Q: The target is a carrier domain-containing protein from a Gemmatimonadota bacterium: MERSELLKLALETLADYDTMMPSGPPDTLDEATVLFGPEGVFDSIGLVSFIAELEEAVNDEARAEITIADERALSAEKSPFRSLGALVDHVADRLGDG
The starting nanobody, numbered sequentially, is: DVQLQESGGGSVQAGGSLTLSCTASGLFSRKYEMGWYRQAPGKERELIATIDYGGSTNYKDSVQGRFIITRDNTGDNTKSTVTLQMNRLKPEDTAVYYCNTYHKYIRSETWGQGTRVTVSS

Computed backbone of the complex, before any changes:
Amino acid sequence: MERSELLKLALETLADYDTMMPSGPPDTLDEATVLFGPEGVFDSIGLVSFIAELEEAVNDEARAEITIADERALSAEKSPFRSLGALVDHVADRLGDG
Amino acid sequence: DVQLQESGGGSVQAGGSLTLSCTASGLFSRKYEMGWYRQAPGKERELIATIDYGGSTNYKDSVQGRFIITRDNTGDNTKSTVTLQMNRLKPEDTAVYYCNTYHKYIRSETWGQGTRVTVSS
């Protein structure tokens, strides 16, 4: 999958989780959207749910078997969950590991 | 990416009816709105009707009561088919009709190739 296709899939998945956003969705979603933390759209439950859905969607579309929240992601110096763009870059890296 | 397949155009006498169909595939979000636009020769493309995933509709005043948009979100949610039933057609309805998808959060649009409708006097 090209990064632009992955970003679009991630944005589409994120938008469908608007009801899991405690303060509601921002007017526009893009790759700068903060996923978790003080300005984040999700609490921990919403983030976990979104990650699980995105993982399933990516694996189905790319015919892959990646894990998004693995030990390497959890131990990373900069969290791949800090923004949608960072998450997309992380997923792209996992898809390229093959 | 969203793929659109349109069908159903043609020629008809004034007072007649036509049904346009548009199948969108690659929809990974329930937030895609779908609709129909038209463009007559020498005029700008204009919005005719929209319908969201839940079936909420909007119509241009000039087609209200004559055109009916419906949406079938079949099966696995990766496809939607919208239908535009056009009744009591008038010569001024002659145009190329375009199916459209729009996602308001990501500001993404996809257009069909267009379907010609000709209404004769």
């Amino acid at each position: 999958m090209e990064r632009s296709e992955l970003l679009k899939l991630a944005l589409e998945t994120l938008a469908d989780y608007d009801t899991m956003m405690p303060s509601g969705p921002p007017d526009t979603l893009d790759e700068a959207t903060v996923l978790f933390g003080p300005e984040g759209v999700f609490d921990s439950i919403g983030l976990v749910s979104f990650i699980a859905e995105l993982e399933e969607a990516v694996n189905d579309e790319a015919r892959a078997e990646i894990t998004i929240a693995d030990e390497r992601a959890l131990s990373a110096e900069k969290s791949p969950f800090r923004s949608l763009g960072a998450l997309v870059d992380h997923v792209a890296d996992r898809l390229g590991d093959g | 990416d969203v793929q659109l397949q349109e069908s159903g155009g043609g020629s008809v006498q004034a007072g007649g009816s036509l049904t346009l169909s548009c199948t969108a595939s690659g929809l990974f979000s329930r937030k895609y709105e779908m609709g129909w636009y038209r463009q007559a020769p020498g005029k700008e493309r204009e919005l005719i009707a929209t319908i969201d995933y839940g079936g909420s509709t909007n119509y241009k005043d000039s087609v209200q009561g004559r055109f009916i948009i419906t949406r079938d979100n079949t099966g696995d949610n990766t496809k939607s088919t919208v239908t535009l039933q056009m009744n009591r057609l008038k010569p001024e309805d002659t145009a190329v009709y375009y199916c459209n998808t729009y996602h308001k959060y990501i500001r993404s649009e996809t257009w069909g190739q267009g379907t010609r409708v000709t209404v004769s006097s």
Where do they meet?

A: The target offers a largely acidic helical surface, including Lys8, Leu9, Leu11, Glu12, Ala15, Asp16, Asp18 and Glu61, beside a loop from Pro25 to Leu29. The nanobody's CDR1 lies against the helical part, and CDR3 reaches the loop. All structures and binding effects here are computed, not measured, and may be mistaken.

Q: The first trial is S29K/Y32A, in CDR1. Binder Ser29 hydrogen-bonds to target Asp16, Tyr32 does so to Lys8 and Glu12, and both rest against Glu12. What happens?

A: Predicted affinity decreases, and no reliable binding arrangement emerges. Losing those hydroxyl groups may be why, though neither substitution can be singled out. The starting design remains the template, the best so far.

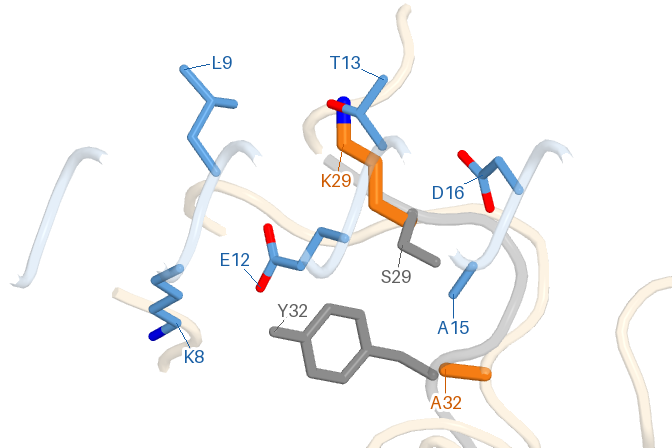
S29K/Y32A near target Lys8, Glu12 and Asp16, with old side chains gray, new ones orange and target residues blue. Each close-up shows one of several predicted models, with close polar atoms joined by dashes; a bond that most other predictions lack is treated as absent in the text.

Q: What about E33I/Y105L? Binder Glu33 makes no lasting contact. Tyr105, in CDR3, lies against target Ala15, Pro25 and Leu29, pairing backbones with Leu29.

A: The pair is predicted to be strongly beneficial and enters the template. Leu105 keeps the backbone bond and the Ala15 and Leu29 contacts, while Ile33 stays uninvolved. Leucine may suit this nonpolar patch, and removing a negative charge may help near an acidic target, but their shares are unclear.

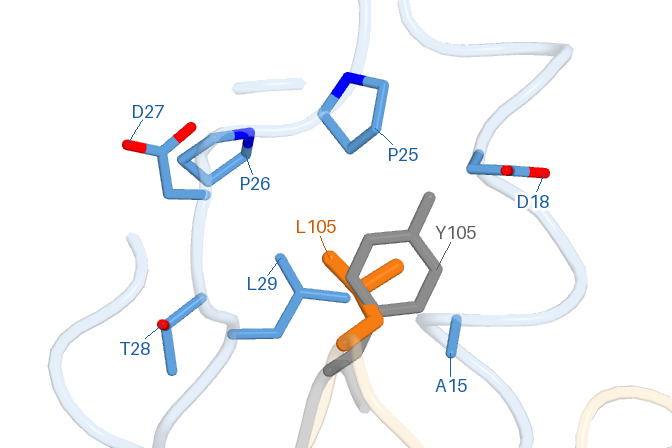
Y105L beside target Ala15, Pro25 and Leu29.

Q: Next is L105N/R107Y. Binder Leu105 sits on that patch, and Arg107 hydrogen-bonds to target Thr28.

A: Predicted affinity decreases sharply, leaving the docking uncertain. Polar asparagine may fit the patch poorly, or the loss of arginine may matter.

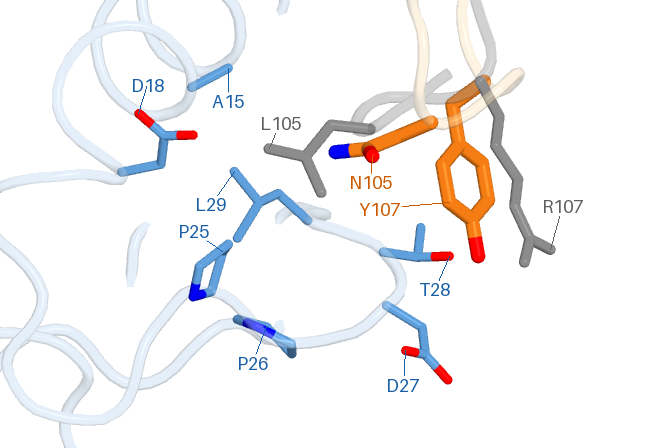
L105N/R107Y, overlaid on the earlier design's pose, near target Ala15, Thr28 and Leu29.

Q: And F28H, where the binder's phenylalanine leans on target Leu9 and Glu12?

A: It is predicted to be beneficial and is kept. His28 preserves that packing and adds a backbone hydrogen bond to Glu12, while binder Asp1 gains a salt bridge with target Lys8. A smaller, more polar ring may sit better among these charges.

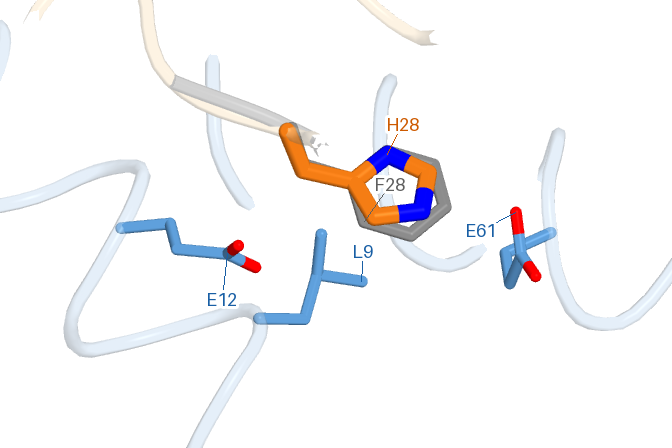
F28H beside target Leu9, Glu12 and Glu61.

Q: Binder Lys31 touches target Ala15, Asp16 and Asp18, forming a salt bridge with Asp18. What does K31D do?

A: This is predicted to be highly deleterious. Asp31 puts a negative charge next to Asp16 and Asp18, so repulsion probably replaces attraction. Binder Asp1 also loses its salt bridge.

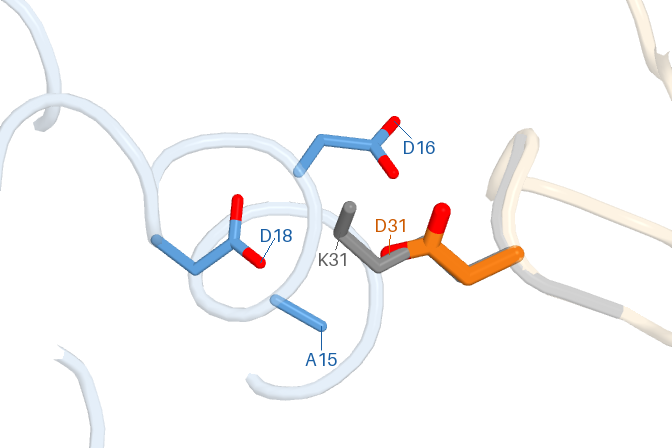
K31D near target Ala15, Asp16 and Asp18.

Q: How about R30L? Binder Arg30 hydrogen-bonds through its backbone to target Asp16.

A: Predicted affinity is about unchanged, so Arg30 stays. Leu30 keeps the bond and rests against Asp16. A backbone interaction plausibly tolerates a different side chain.

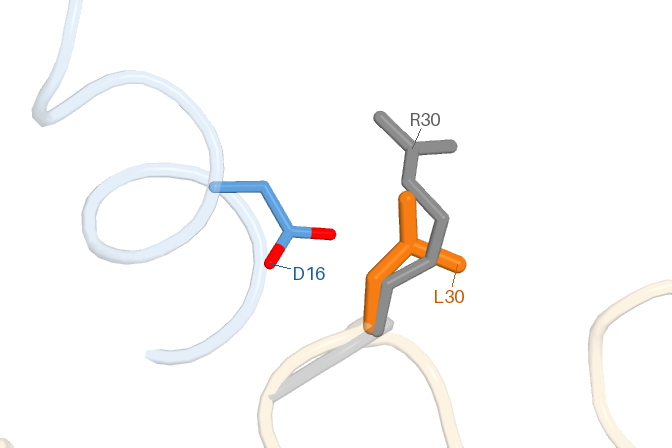
R30L next to target Asp16.

Q: Suppose L105Y restores the binder's tyrosine, where leucine now contacts target Ala15, Pro25 and Leu29?

A: Predicted affinity decreases. Tyr105 keeps those contacts and the backbone pairing, but binder His28 loses its bond to Glu12, and Lys31 packs less against Asp18. In this template, the bulkier ring may nudge CDR1.

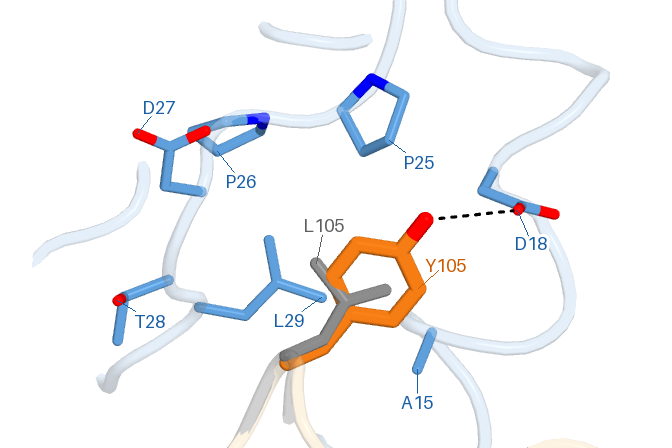
L105Y beside target Ala15, Pro25 and Leu29.

Q: What of S29N/S108D? Binder Ser29 engages target Glu12 and Asp16, while Ser108, in CDR3, just grazes Lys8.

A: A large decrease in affinity is predicted, with no dependable placement of the nanobody. Asparagine may crowd the serine's spot, or the extra negative charge may be unwelcome.

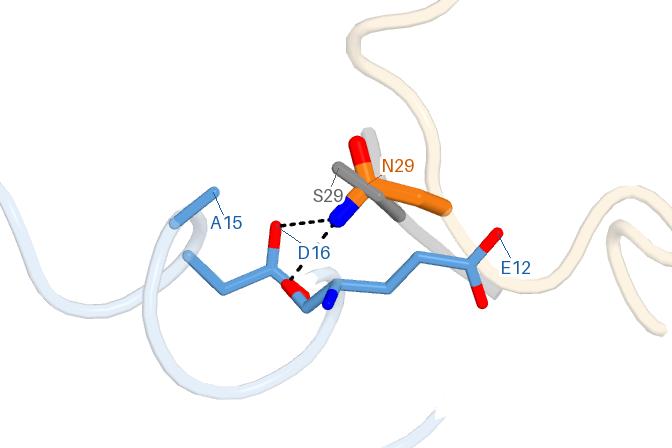
S29N near target Glu12, Ala15 and Asp16.

Q: Then H28Y/L105Y, with binder His28 on target Leu9 and Glu12, and Leu105 against Ala15 and the loop?

A: Together they are predicted to be deleterious. Tyr28 adds a hydrogen bond to target Glu61 and Tyr105 one to Asp18, but binder Asp1 loses Lys8 and Arg107 stops packing against Thr28. The new bonds apparently do not offset the rearrangement.

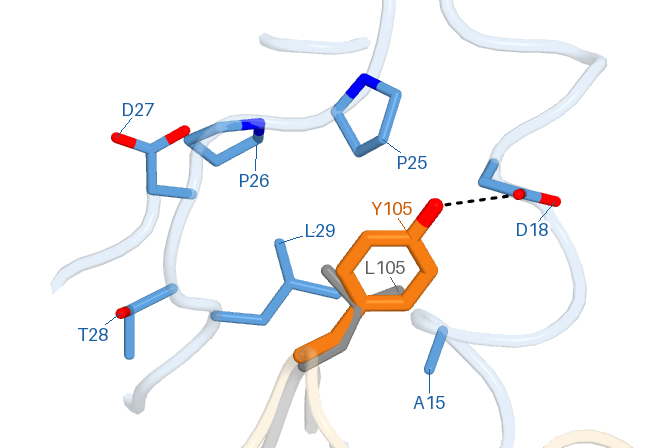
L105Y near target Ala15, Asp18, Pro25 and Leu29.

Q: Binder Gly26, in CDR1, only brushes target Glu12. How does G26Y fare?

A: It is predicted to be neutral and is not adopted. Tyr26 hardly reaches Glu12 either, and binder His28 loses its backbone bond. The ring seems to find little to rest on.

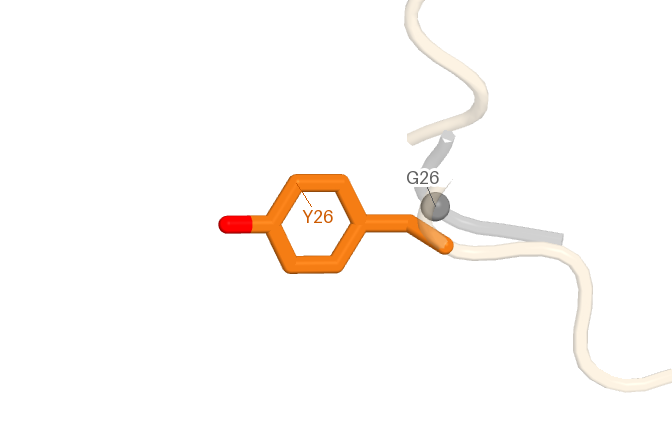
G26Y, with no target residue near enough to be drawn.

Q: And S29G/S108T, changing the binder serine bonded to target Asp16 and the one skimming Lys8?

A: Predicted affinity decreases. Gly29 gives up the hydrogen bond and the Glu12 packing, Thr108 makes no consistent contact, and binder Asp1 loses its salt bridge. The missing Ser29 hydroxyl is a plausible cause, although it is not isolated.

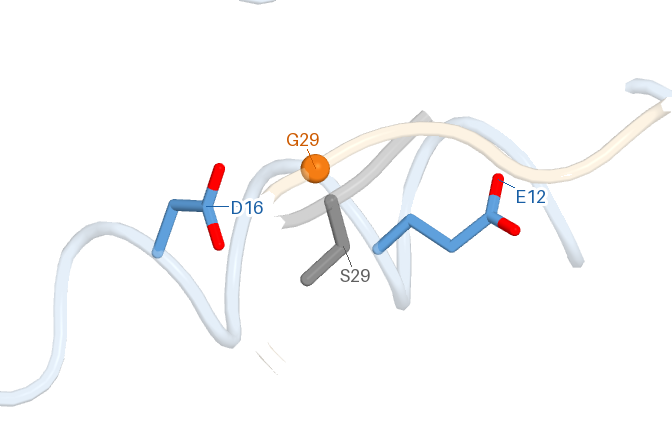
S29G near target Glu12 and Asp16.

Q: Binder Tyr32 lies against target Glu12 and hydrogen-bonds to it. What follows from Y32K?

A: The substitution is predicted to be severely deleterious, and the complex has no well-defined arrangement. Opposite charge alone seems insufficient, perhaps because flexible lysine cannot reproduce a rigid ring with a well-placed hydroxyl.

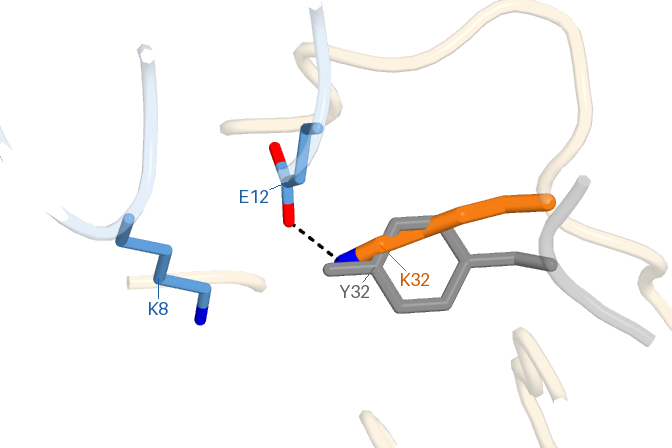
Y32K near target Lys8 and Glu12.

Q: Consider G26K/H103L. Binder Gly26 scarcely meets target Glu12, and His103, in CDR3, scarcely meets Ala15.

A: Predicted affinity increases, and both join the template. Leu103 settles against Ala15, and binder Ile106 gains contact with Glu12 and Leu29, though His28 loses its backbone bond. Lys26 only skims Glu12 and Glu61. Better nonpolar packing, charge attraction or both could be responsible.

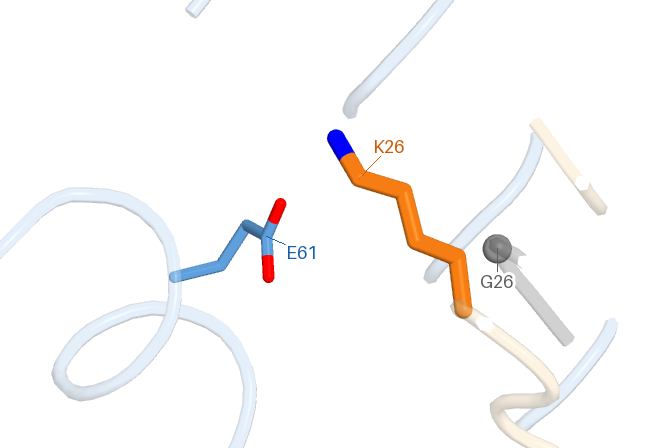
G26K near target Glu61.

Q: What about Y32H, at the binder tyrosine that rests on and bonds to target Glu12?

A: That is predicted to be deleterious. His32 retains the packing but not the hydrogen bond, perhaps being too short. Binder His28 regains its backbone bond and Arg30 forms a salt bridge with Asp16, apparently without compensating.

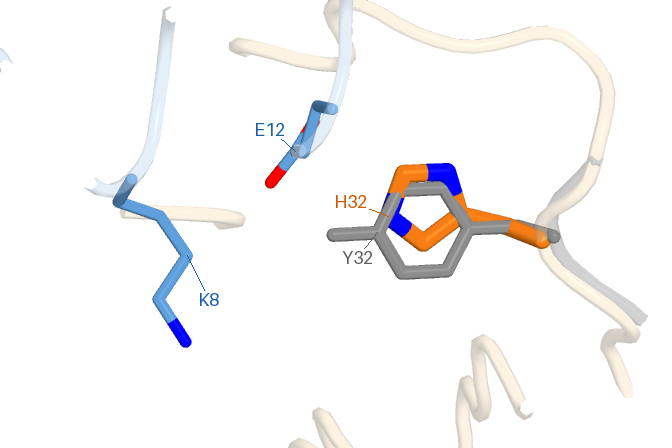
Y32H near target Lys8 and Glu12.

Q: And Y32L, at the same tyrosine facing Glu12?

A: Here predicted affinity decreases steeply. Leu32 holds no stable contact, and binder Ile106 leaves target Leu29, despite some gains by neighbors. With neither ring nor hydrogen-bond donor, leucine probably offers glutamate little.

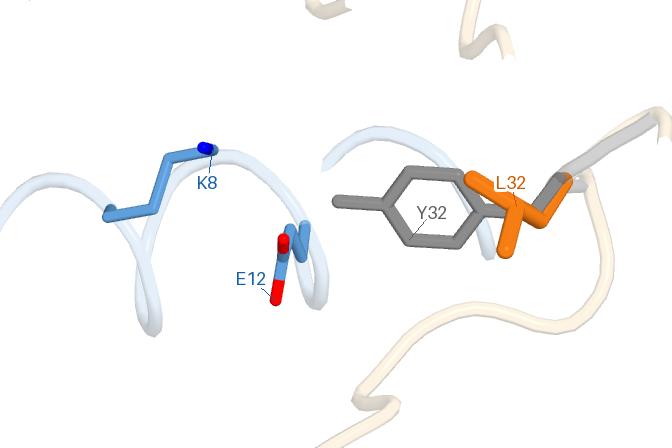
Y32L near target Lys8 and Glu12.

Q: What does L105Y do in the present template, where binder Leu105 still contacts target Ala15, Pro25 and Leu29?

A: This time it is predicted to be neutral, and leucine stays. Tyr105 adds a hydrogen bond to Asp18 and binder Arg30 bridges to Asp16, but Ile106 and Arg107 lose packing. Gains and losses may cancel, so tyrosine's cost seems to depend on the surrounding residues.

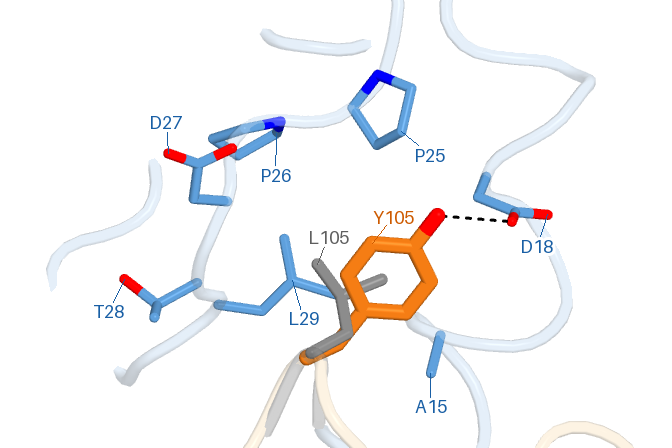
L105Y beside target Ala15, Asp18, Pro25 and Leu29.

Q: Which design is best overall?

A: The one carrying G26K/F28H/E33I/H103L/Y105L. Its interface is confidently modelled, and its predicted affinity is far above the starting design's.
Its sequence is: DVQLQESGGGSVQAGGSLTLSCTASKLHSRKYIMGWYRQAPGKERELIATIDYGGSTNYKDSVQGRFIITRDNTGDNTKSTVTLQMNRLKPEDTAVYYCNTYLKLIRSETWGQGTRVTVSS

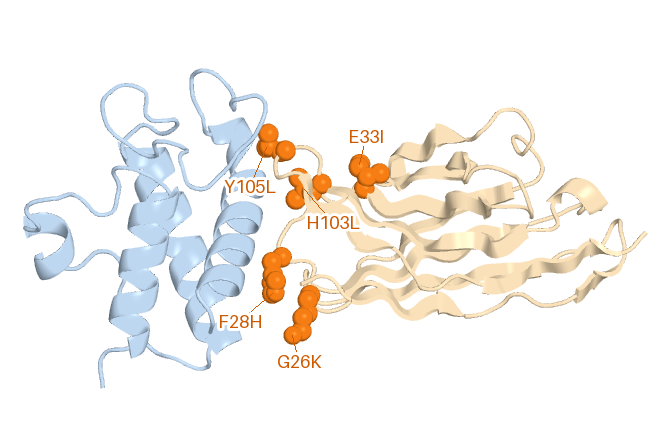
The final complex, with the target pale blue, the binder pale orange and side chains that differ from the start as orange spheres.

Q: So what does this target want from a binder?

A: Along the acidic helix, the predictions favor precisely placed polar groups: binder Tyr32 bonding to target Glu12, Lys31 pairing with Asp18, and probably a small hydroxyl at 29 for Asp16. Histidine is preferred to phenylalanine at 28, beside Leu9 and Glu12, while 30 works through its backbone and accepts leucine.

Toward the loop, they favor aliphatic side chains, with binder Leu103, Leu105 and Ile106 covering target Leu11, Ala15, Pro25 and Leu29, and the backbone at 105 paired with Leu29. Binder Arg107 rests on Thr28, while Asp1 and Ser108 engage Lys8. The predictions argue against negative charge facing Asp16 and Asp18, against replacing Tyr32, and against larger rings that gain a hydrogen bond while disturbing their neighbors' contacts.